User: The target is the Appr-1-p processing domain protein from Actinomycetes.

Target sequence: MPTTHTTGDLLTLGLPALAHGCNCRGSMAGGIARQVRERWPALVREYERRCLAGEFRLGDVMPWETPEGVVVYNLATQVERGADARLEAIDATVRAALADAAARGIDRLGVPHLGSGIGGLRWPDVWKLLEDAGAGSPVELVVVGRVHRDRG

Starting nanobody: QGQLVESGGGLVQPGGSLRLSCADAGDISNVVARAWYRQAPGKERELVARISRNGSTKYADFVKGRFTISRDNAKSTLYLQMNSLKPEDTAMYYCARYDLNPSLNIVYIYWGQGTRVTVSA

Co-folded model of the target and the binder:
């Protein structure tokens, strides 16, 4: 499927599934991860439990079925907090999330600008990975950019 | 894996109709979606329509309600009903299937050889 880009709020676009980048240290302090923490506390408790137990490592995916029926894919895209995002981990985790979504009969997966900003990667490099991952999947990968024009 | 065989292409006048078929002799137990793609001369291959395992459909914007994707799972056959054909619909049409490898959690895409559609006066 062609990867598409739109602007809006990832959590409120009515998408059947969404994904976001996570560290392996059990912290959801900033960006989209903070919004996930505020909306789904039970998700955060399981993520933290797995991190503390060494059960959430770089390249892992934790699917979470929310009460609203949205599936949230928590993607281990970095080990540490901050500017530690890894292109290979984004590629592997997004492809695994797309495969799980396809197996569930989910037709669209929303993602933010993974690994850019706080994560420290260049968006053009991440975009190419997302474009290639979407091309191999029957699931429409929807990249959701923020409405703000605040980052250069 | 099975072999995908398209049929039903040909020459048609503008406004005409064609029905494409894609026979799949393989095991469909791991098929998560099937699709039609097209490639016009000098252009990249583009999605026309996709149907998921659960029957959910997606159409490219240029279809504009003119085409209908469907399937017969008992015959392992995919269809594309093409109505109100335009010269810009002239392309090679390919069927595709998306197979889940459950051991690797990876989706593979398989292509047919294609069937030619020509829309000209």
């Amino acid at each position: 499927m062609p990867t598409t880009h739109t602007t809006g709020d990832l959590l409120t676009l009515g998408l059947p599934a969404l994904a976001h980048g996570c560290n392996c240290r059990g912290s959801m302090a900033g960006g989209i991860a903070r919004q996930v923490r505020e909306r789904w506390p039970a998700l955060v408790r399981e993520y933290e439990r797995r991190c503390l137990a060494g059960e959430f490592r770089l390249g892992d995916v934790m699917p979470w079925e929310t009460p609203e029926g949205v599936v949230v894919y928590n993607l281990a895209t970095q080990v540490e907090r901050g500017a530690d995002a890894r292109l290979e981990a984004i590629d592997a985790t997004v492809r695994a999330a797309l495969a799980d979504a396809a197996a569930r009969g989910i037709d669209r997966l929303g993602v933010p600008h993974l690994g850019s900003g706080i994560g420290g990667l260049r968006w053009p490099d991440v975009w190419k990975l997302l474009e290639d991952a979407g091309a191999g999947s029957p699931v429409e990968l929807v990249v959701v950019g923020r409405v703000h024009r605040d980052r250069g | 894996q099975g072999q995908l065989v398209e049929s039903g292409g040909g020459l048609v006048q503008p406004g005409g109709s064609l029905r494409l078929s894609c026979a799949d002799a393989g095991d469909i137990s791991n098929v998560v979606a099937r699709a039609w793609y097209r490639q016009a001369p000098g252009k990249e291959r583009e999605l026309v329509a996709r149907i998921s395992r659960n029957g959910s459909t997606k159409y490219a914007d240029f279809v504009k309600g003119r085409f209908t994707i469907s399937r017969d799972n008992a015959k392992s056959t995919l269809y594309l009903q093409m109505n109100s054909l335009k010269p810009e619909d002239t392309a090679m049409y390919y069927c595709a299937r998306y197979d889940l490898n459950p051991s690797l959690n990876i989706v593979y895409i398989y292509w047919g050889q294609g069937t030619r559609v020509t829309v000209s006066a």

All structures and outcomes here are computed, not measured.

In the first round, would P to K at binder position 102, numbered sequentially, tighten or loosen the grip on the target?

Model: Neither, by prediction, so the start remains the parent. Neither side chain at this CDR3 position makes a consistent target contact.

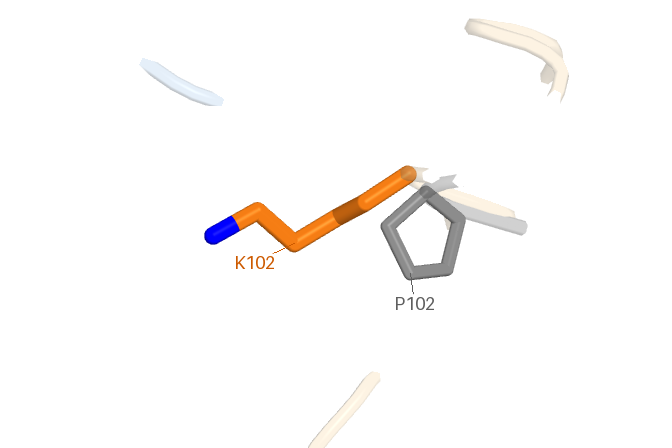
P to K at position 102, old side chain gray and new orange, with no target residue (blue elsewhere) close enough to draw. Only one of the repeated predictions is pictured each time, with dashes for its possible hydrogen bonds; the description keeps to bonds found in a majority of the models.

User: Does I to F at position 106, with V to D at position 107, weaken binding?

Model: Yes, greatly, in the prediction. In the parent's CDR3, I106 grazes target A99 and V107 rests against it; the variant cannot be placed reliably. Burying a charge there may be costly, but neither edit is isolated.

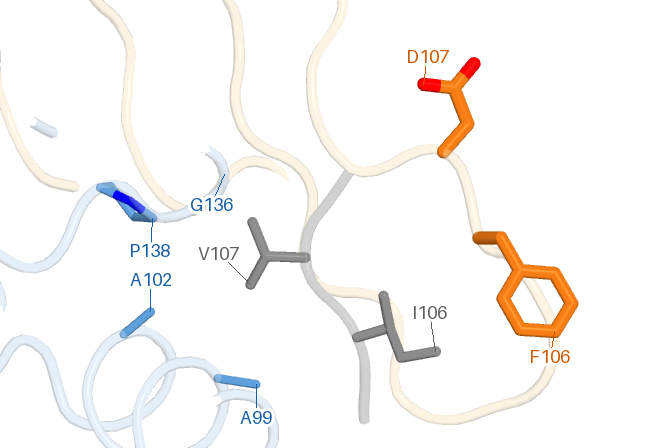
I to F at position 106 and V to D at position 107, overlaid on the parent's pose by target A99 and P138.

User: Any binding penalty from S to N at position 56?

Model: None; it's a predicted bonus, and this becomes the parent. The CDR2 residue keeps its hydrogen bond to target D107 and now also packs against it, probably through asparagine's longer reach.

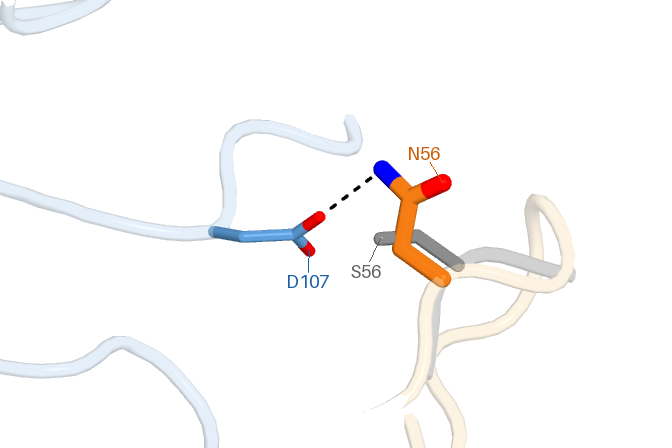
S to N at position 56, with target D107.

User: Does K to R at position 58 give the target a stronger partner than the parent?

Model: No, a weaker one is predicted. Both side chains touch target M1 and form a salt bridge with target E140, but binder N56 loses its hydrogen bond to target D107. The broader arginine tip may nudge CDR2.

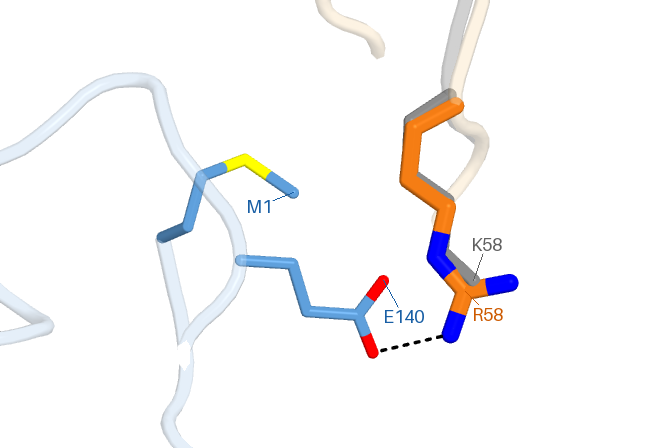
K to R at position 58, with target M1 and E140.

User: Would Y to V at position 98, with I to S at position 109, tighten or loosen the grip?

Model: Loosen it sharply, as modelled, leaving no dependable pose. The parent's Y98 lies against target S137 and P138, and its I109 against target G136. Shrinking both plausibly strips away packing, though their shares are unknown.

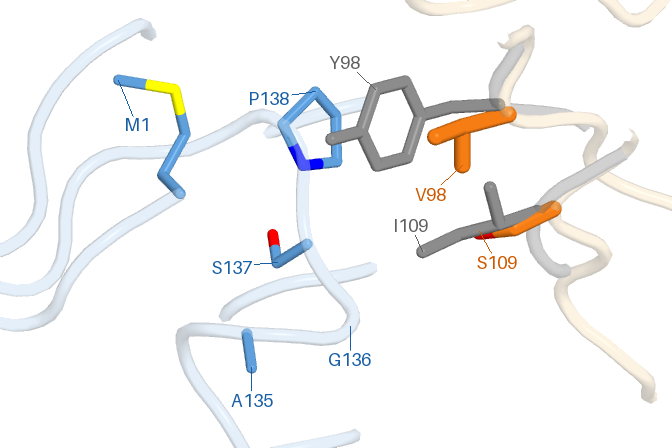
Y to V at position 98 and I to S at position 109, overlaid on the parent's pose by target G136, S137 and P138.

User: Does S to R at position 52 weaken binding?

Model: Yes, predicted binding falls steeply. The small CDR2 serine only brushes target D107, and with arginine no convincing pose emerges. Its charge could suit an aspartate, so bulk is the likelier problem.

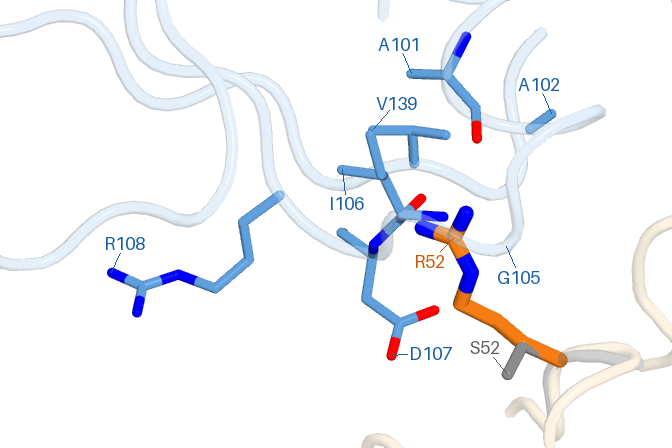
S to R at position 52, overlaid on the parent's pose by target G105, I106 and D107.

User: Any penalty from N to D at position 105?

Model: None predicted, and no bonus either, so the parent stays. This CDR3 residue trades a hydrogen bond to the target's A96 backbone for glancing contact with A96 and A99. Binder L100 gains packing against target A99, perhaps compensating.

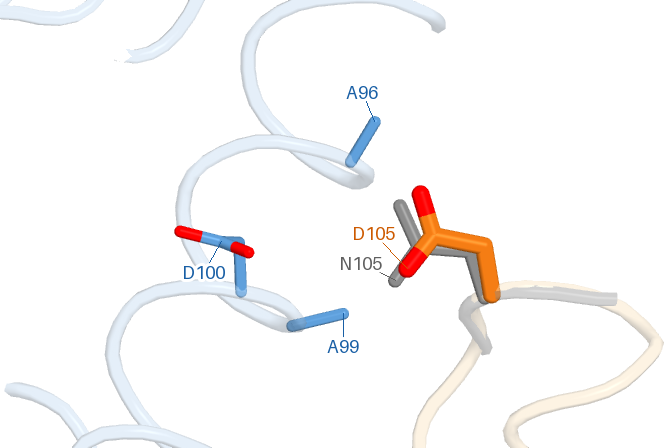
N to D at position 105, with target A96, A99 and D100.

User: Does S to Y at position 52 make a stronger partner?

Model: No, a far weaker one, by prediction. Serine's light touch on target D107 gives way to an uncertain placement of the binder. Tyrosine is uncharged, which again points to crowding.

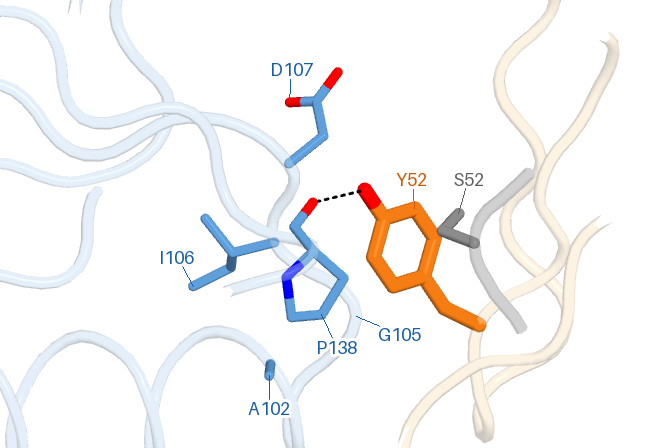
S to Y at position 52, with target A102, D107 and P138.

User: Would V to I at position 107 tighten or loosen the grip?

Model: Tighten it, as modelled, and the edit carries forward. Valine packs against target A99, while isoleucine also reaches target S137 and P138. The extra carbon seems to fill space between the helix and loop.

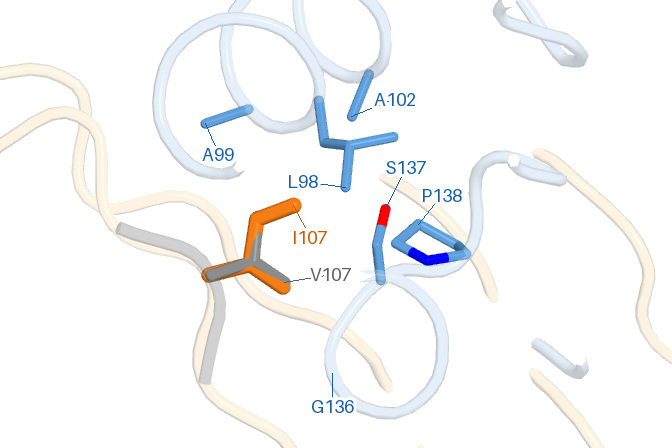
V to I at position 107, with target A99, S137 and P138.

User: Does R to L at position 50 weaken binding?

Model: Yes, it is predicted to. Leucine keeps this CDR2 position's packing against target M1 and P138 but cannot make arginine's hydrogen bond to the P138 backbone. Binder N56 also loses its hydrogen bond and packing with target D107.

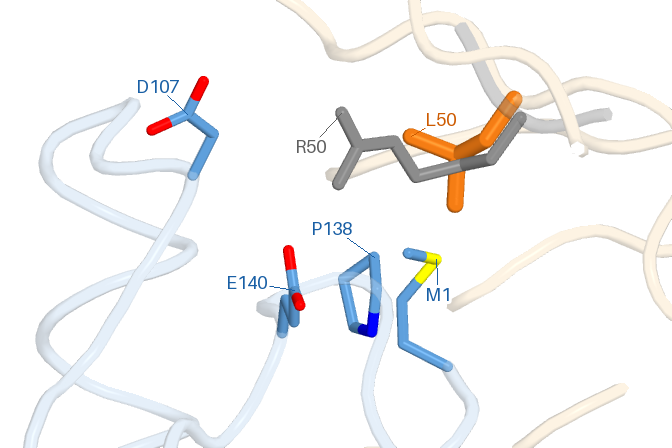
R to L at position 50, with target M1, D107 and P138.

User: Any penalty from N to D at position 105 on the current parent?

Model: None, and no computed bonus either, so the edit is not kept. The hydrogen bond to the target's A96 backbone gives way to faint contact with A96, A99 and D100, suggesting that bond is worth little.

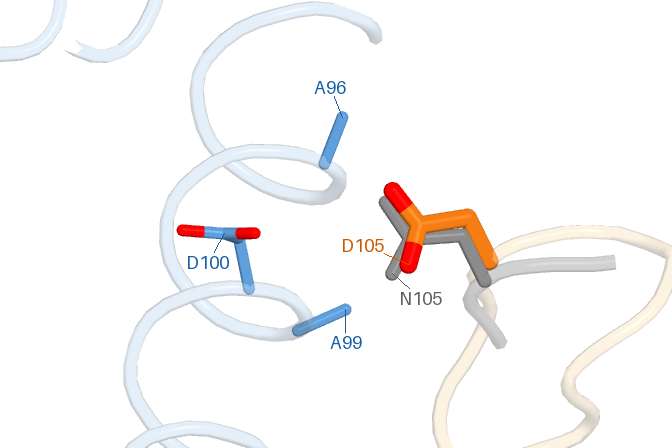
N to D at position 105, beside target A96, A99 and D100.

User: Does Y to F at position 98 give the target a stronger partner?

Model: No, an equivalent one is predicted, and tyrosine stays. Both rings lie against target S137 and P138, so the hydroxyl looks dispensable. Binder R53 gains a hydrogen bond to the target's A103 backbone, without net benefit.

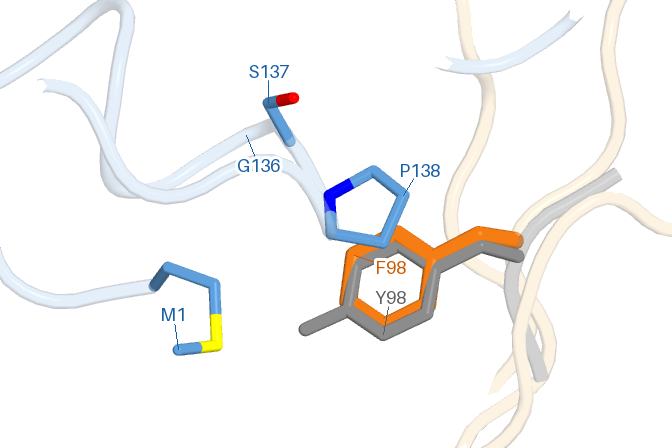
Y to F at position 98, with target S137 and P138.

User: Would R to E at position 50 tighten or loosen the grip?

Model: Loosen it greatly, by prediction, with no reliable pose. Arginine touches target M1 and P138 and donates a hydrogen bond to the P138 backbone. Glutamate cannot donate that bond, and nearby target D107 and E140 may repel it.

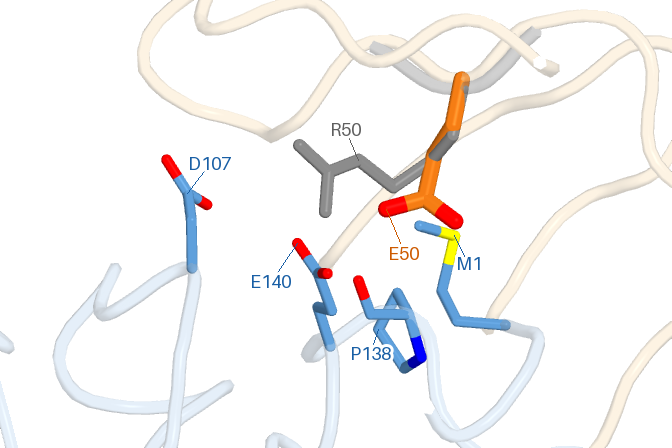
R to E at position 50, overlaid on the parent's pose by target D107, P138 and E140.

User: Does N to L at position 105 weaken binding?

Model: No, it strengthens predicted binding, giving a new parent. The hydrogen bond to the target's A96 backbone is exchanged for packing against target A99. This alanine-rich helix face probably suits leucine better than a small polar group.

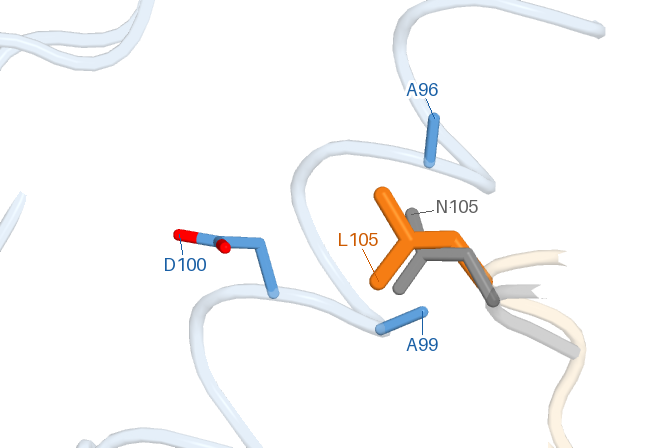
N to L at position 105, with target A96, A99 and D100.

User: Any penalty from L to V at position 100, with P to K at position 102?

Model: None; it's a computed bonus, and both carry forward. Valine keeps leucine's contacts with target A99 and A103, while lysine reaches A103 where proline had no steady partner. Binder L105 gains packing against target A96, and binder I107 against target L98. Lysine alone is neutral on the starting design and valine is never tried alone, so the credit belongs to the pair.

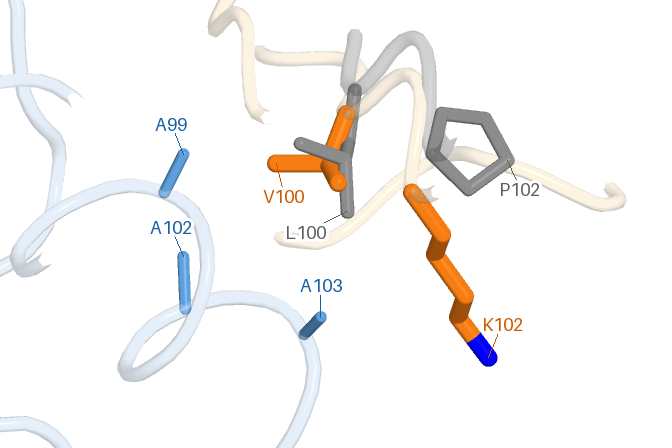
L to V at position 100 and P to K at position 102, with target A99, A102 and A103.

User: Does S to W at position 52 make a stronger partner?

Model: No, a much weaker one is expected. Tryptophan presses against target A102, G105, I106, D107, P138 and V139, but serine's hydrogen bond to D107 disappears. So do those from binder N54 to the target's G105 backbone and from binder N56 to target D107. The ring probably wedges these polar partners apart.

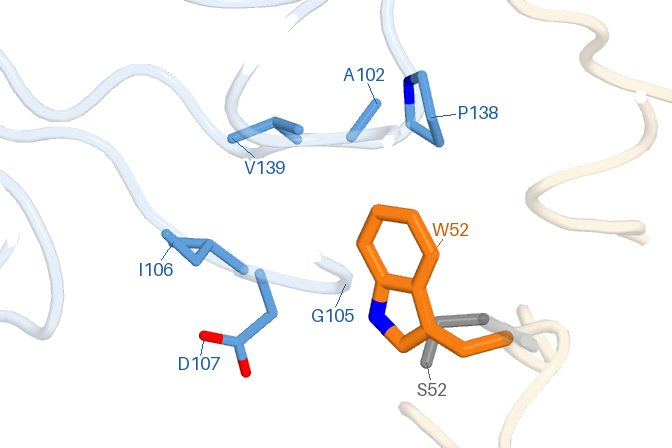
S to W at position 52, with target G105, D107 and P138.

User: Would Y to L at position 98 tighten or loosen the grip?

Model: Loosen it severely, as modelled. Leucine keeps contact with target P138 but not S137, and binder S52 loses its hydrogen bond to target D107. Since phenylalanine is tolerated, a flat aromatic ring against the proline seems to matter.

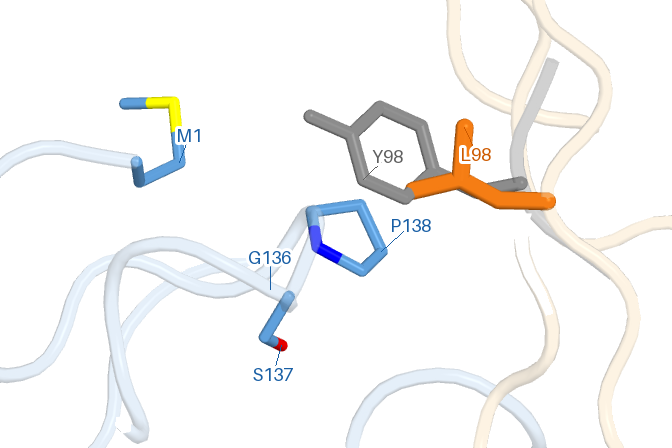
Y to L at position 98, with target S137 and P138.

User: Does L to Y at position 105 weaken binding?

Model: Yes, by a large predicted margin. Leucine sits against target A96 and D100, whereas tyrosine meets target R95 and A96, and the binder shifts. Binder V32, R53 and N54 gain contact with target A103, but binder A33 leaves target P138, and binder L47 and R50 leave target M1. The ring may be too large for the parent's arrangement.

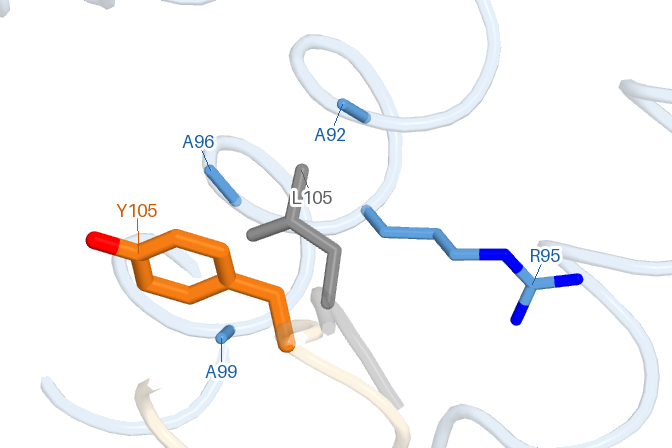
L to Y at position 105, with the parent overlaid on the new pose by target R95, A96 and A99.

User: Which design is best overall?

Model: The one from round fifteen, predicted to bind far better than the start. It carries N56, V100, K102, L105 and I107.

Final sequence: QGQLVESGGGLVQPGGSLRLSCADAGDISNVVARAWYRQAPGKERELVARISRNGNTKYADFVKGRFTISRDNAKSTLYLQMNSLKPEDTAMYYCARYDVNKSLLIIYIYWGQGTRVTVSA

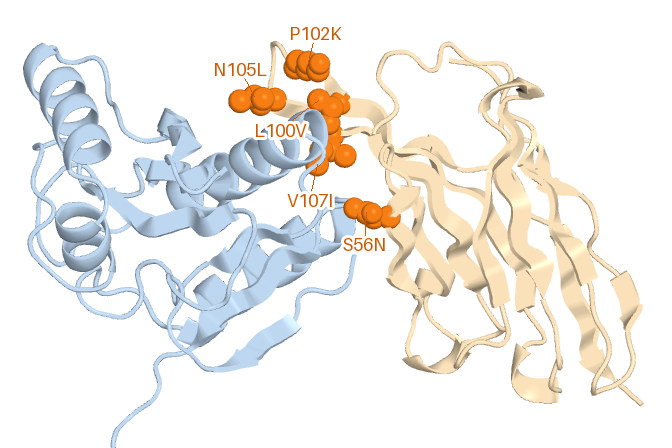
The final complex, target pale blue and binder pale orange, with side chains that differ from the start as orange spheres.

User: What does this target want from a binder?

Model: The predictions favor a polar CDR2: R50 bonding to the target's P138 backbone, a small S52 and N56 at target D107, N54 at the target's G105 backbone, and K58 paired with target E140.

In CDR3 they favor an aromatic ring at 98 against target S137 and P138, isoleucine at 107 spanning helix and loop, and leucine at 105 on the helix, alongside the V100 and K102 pair.

They disfavor bulk at binder position 52, leucine or especially glutamate at 50, arginine at 58, leucine at 98 and tyrosine at 105, as well as the binder pairs F106 with D107 and V98 with S109.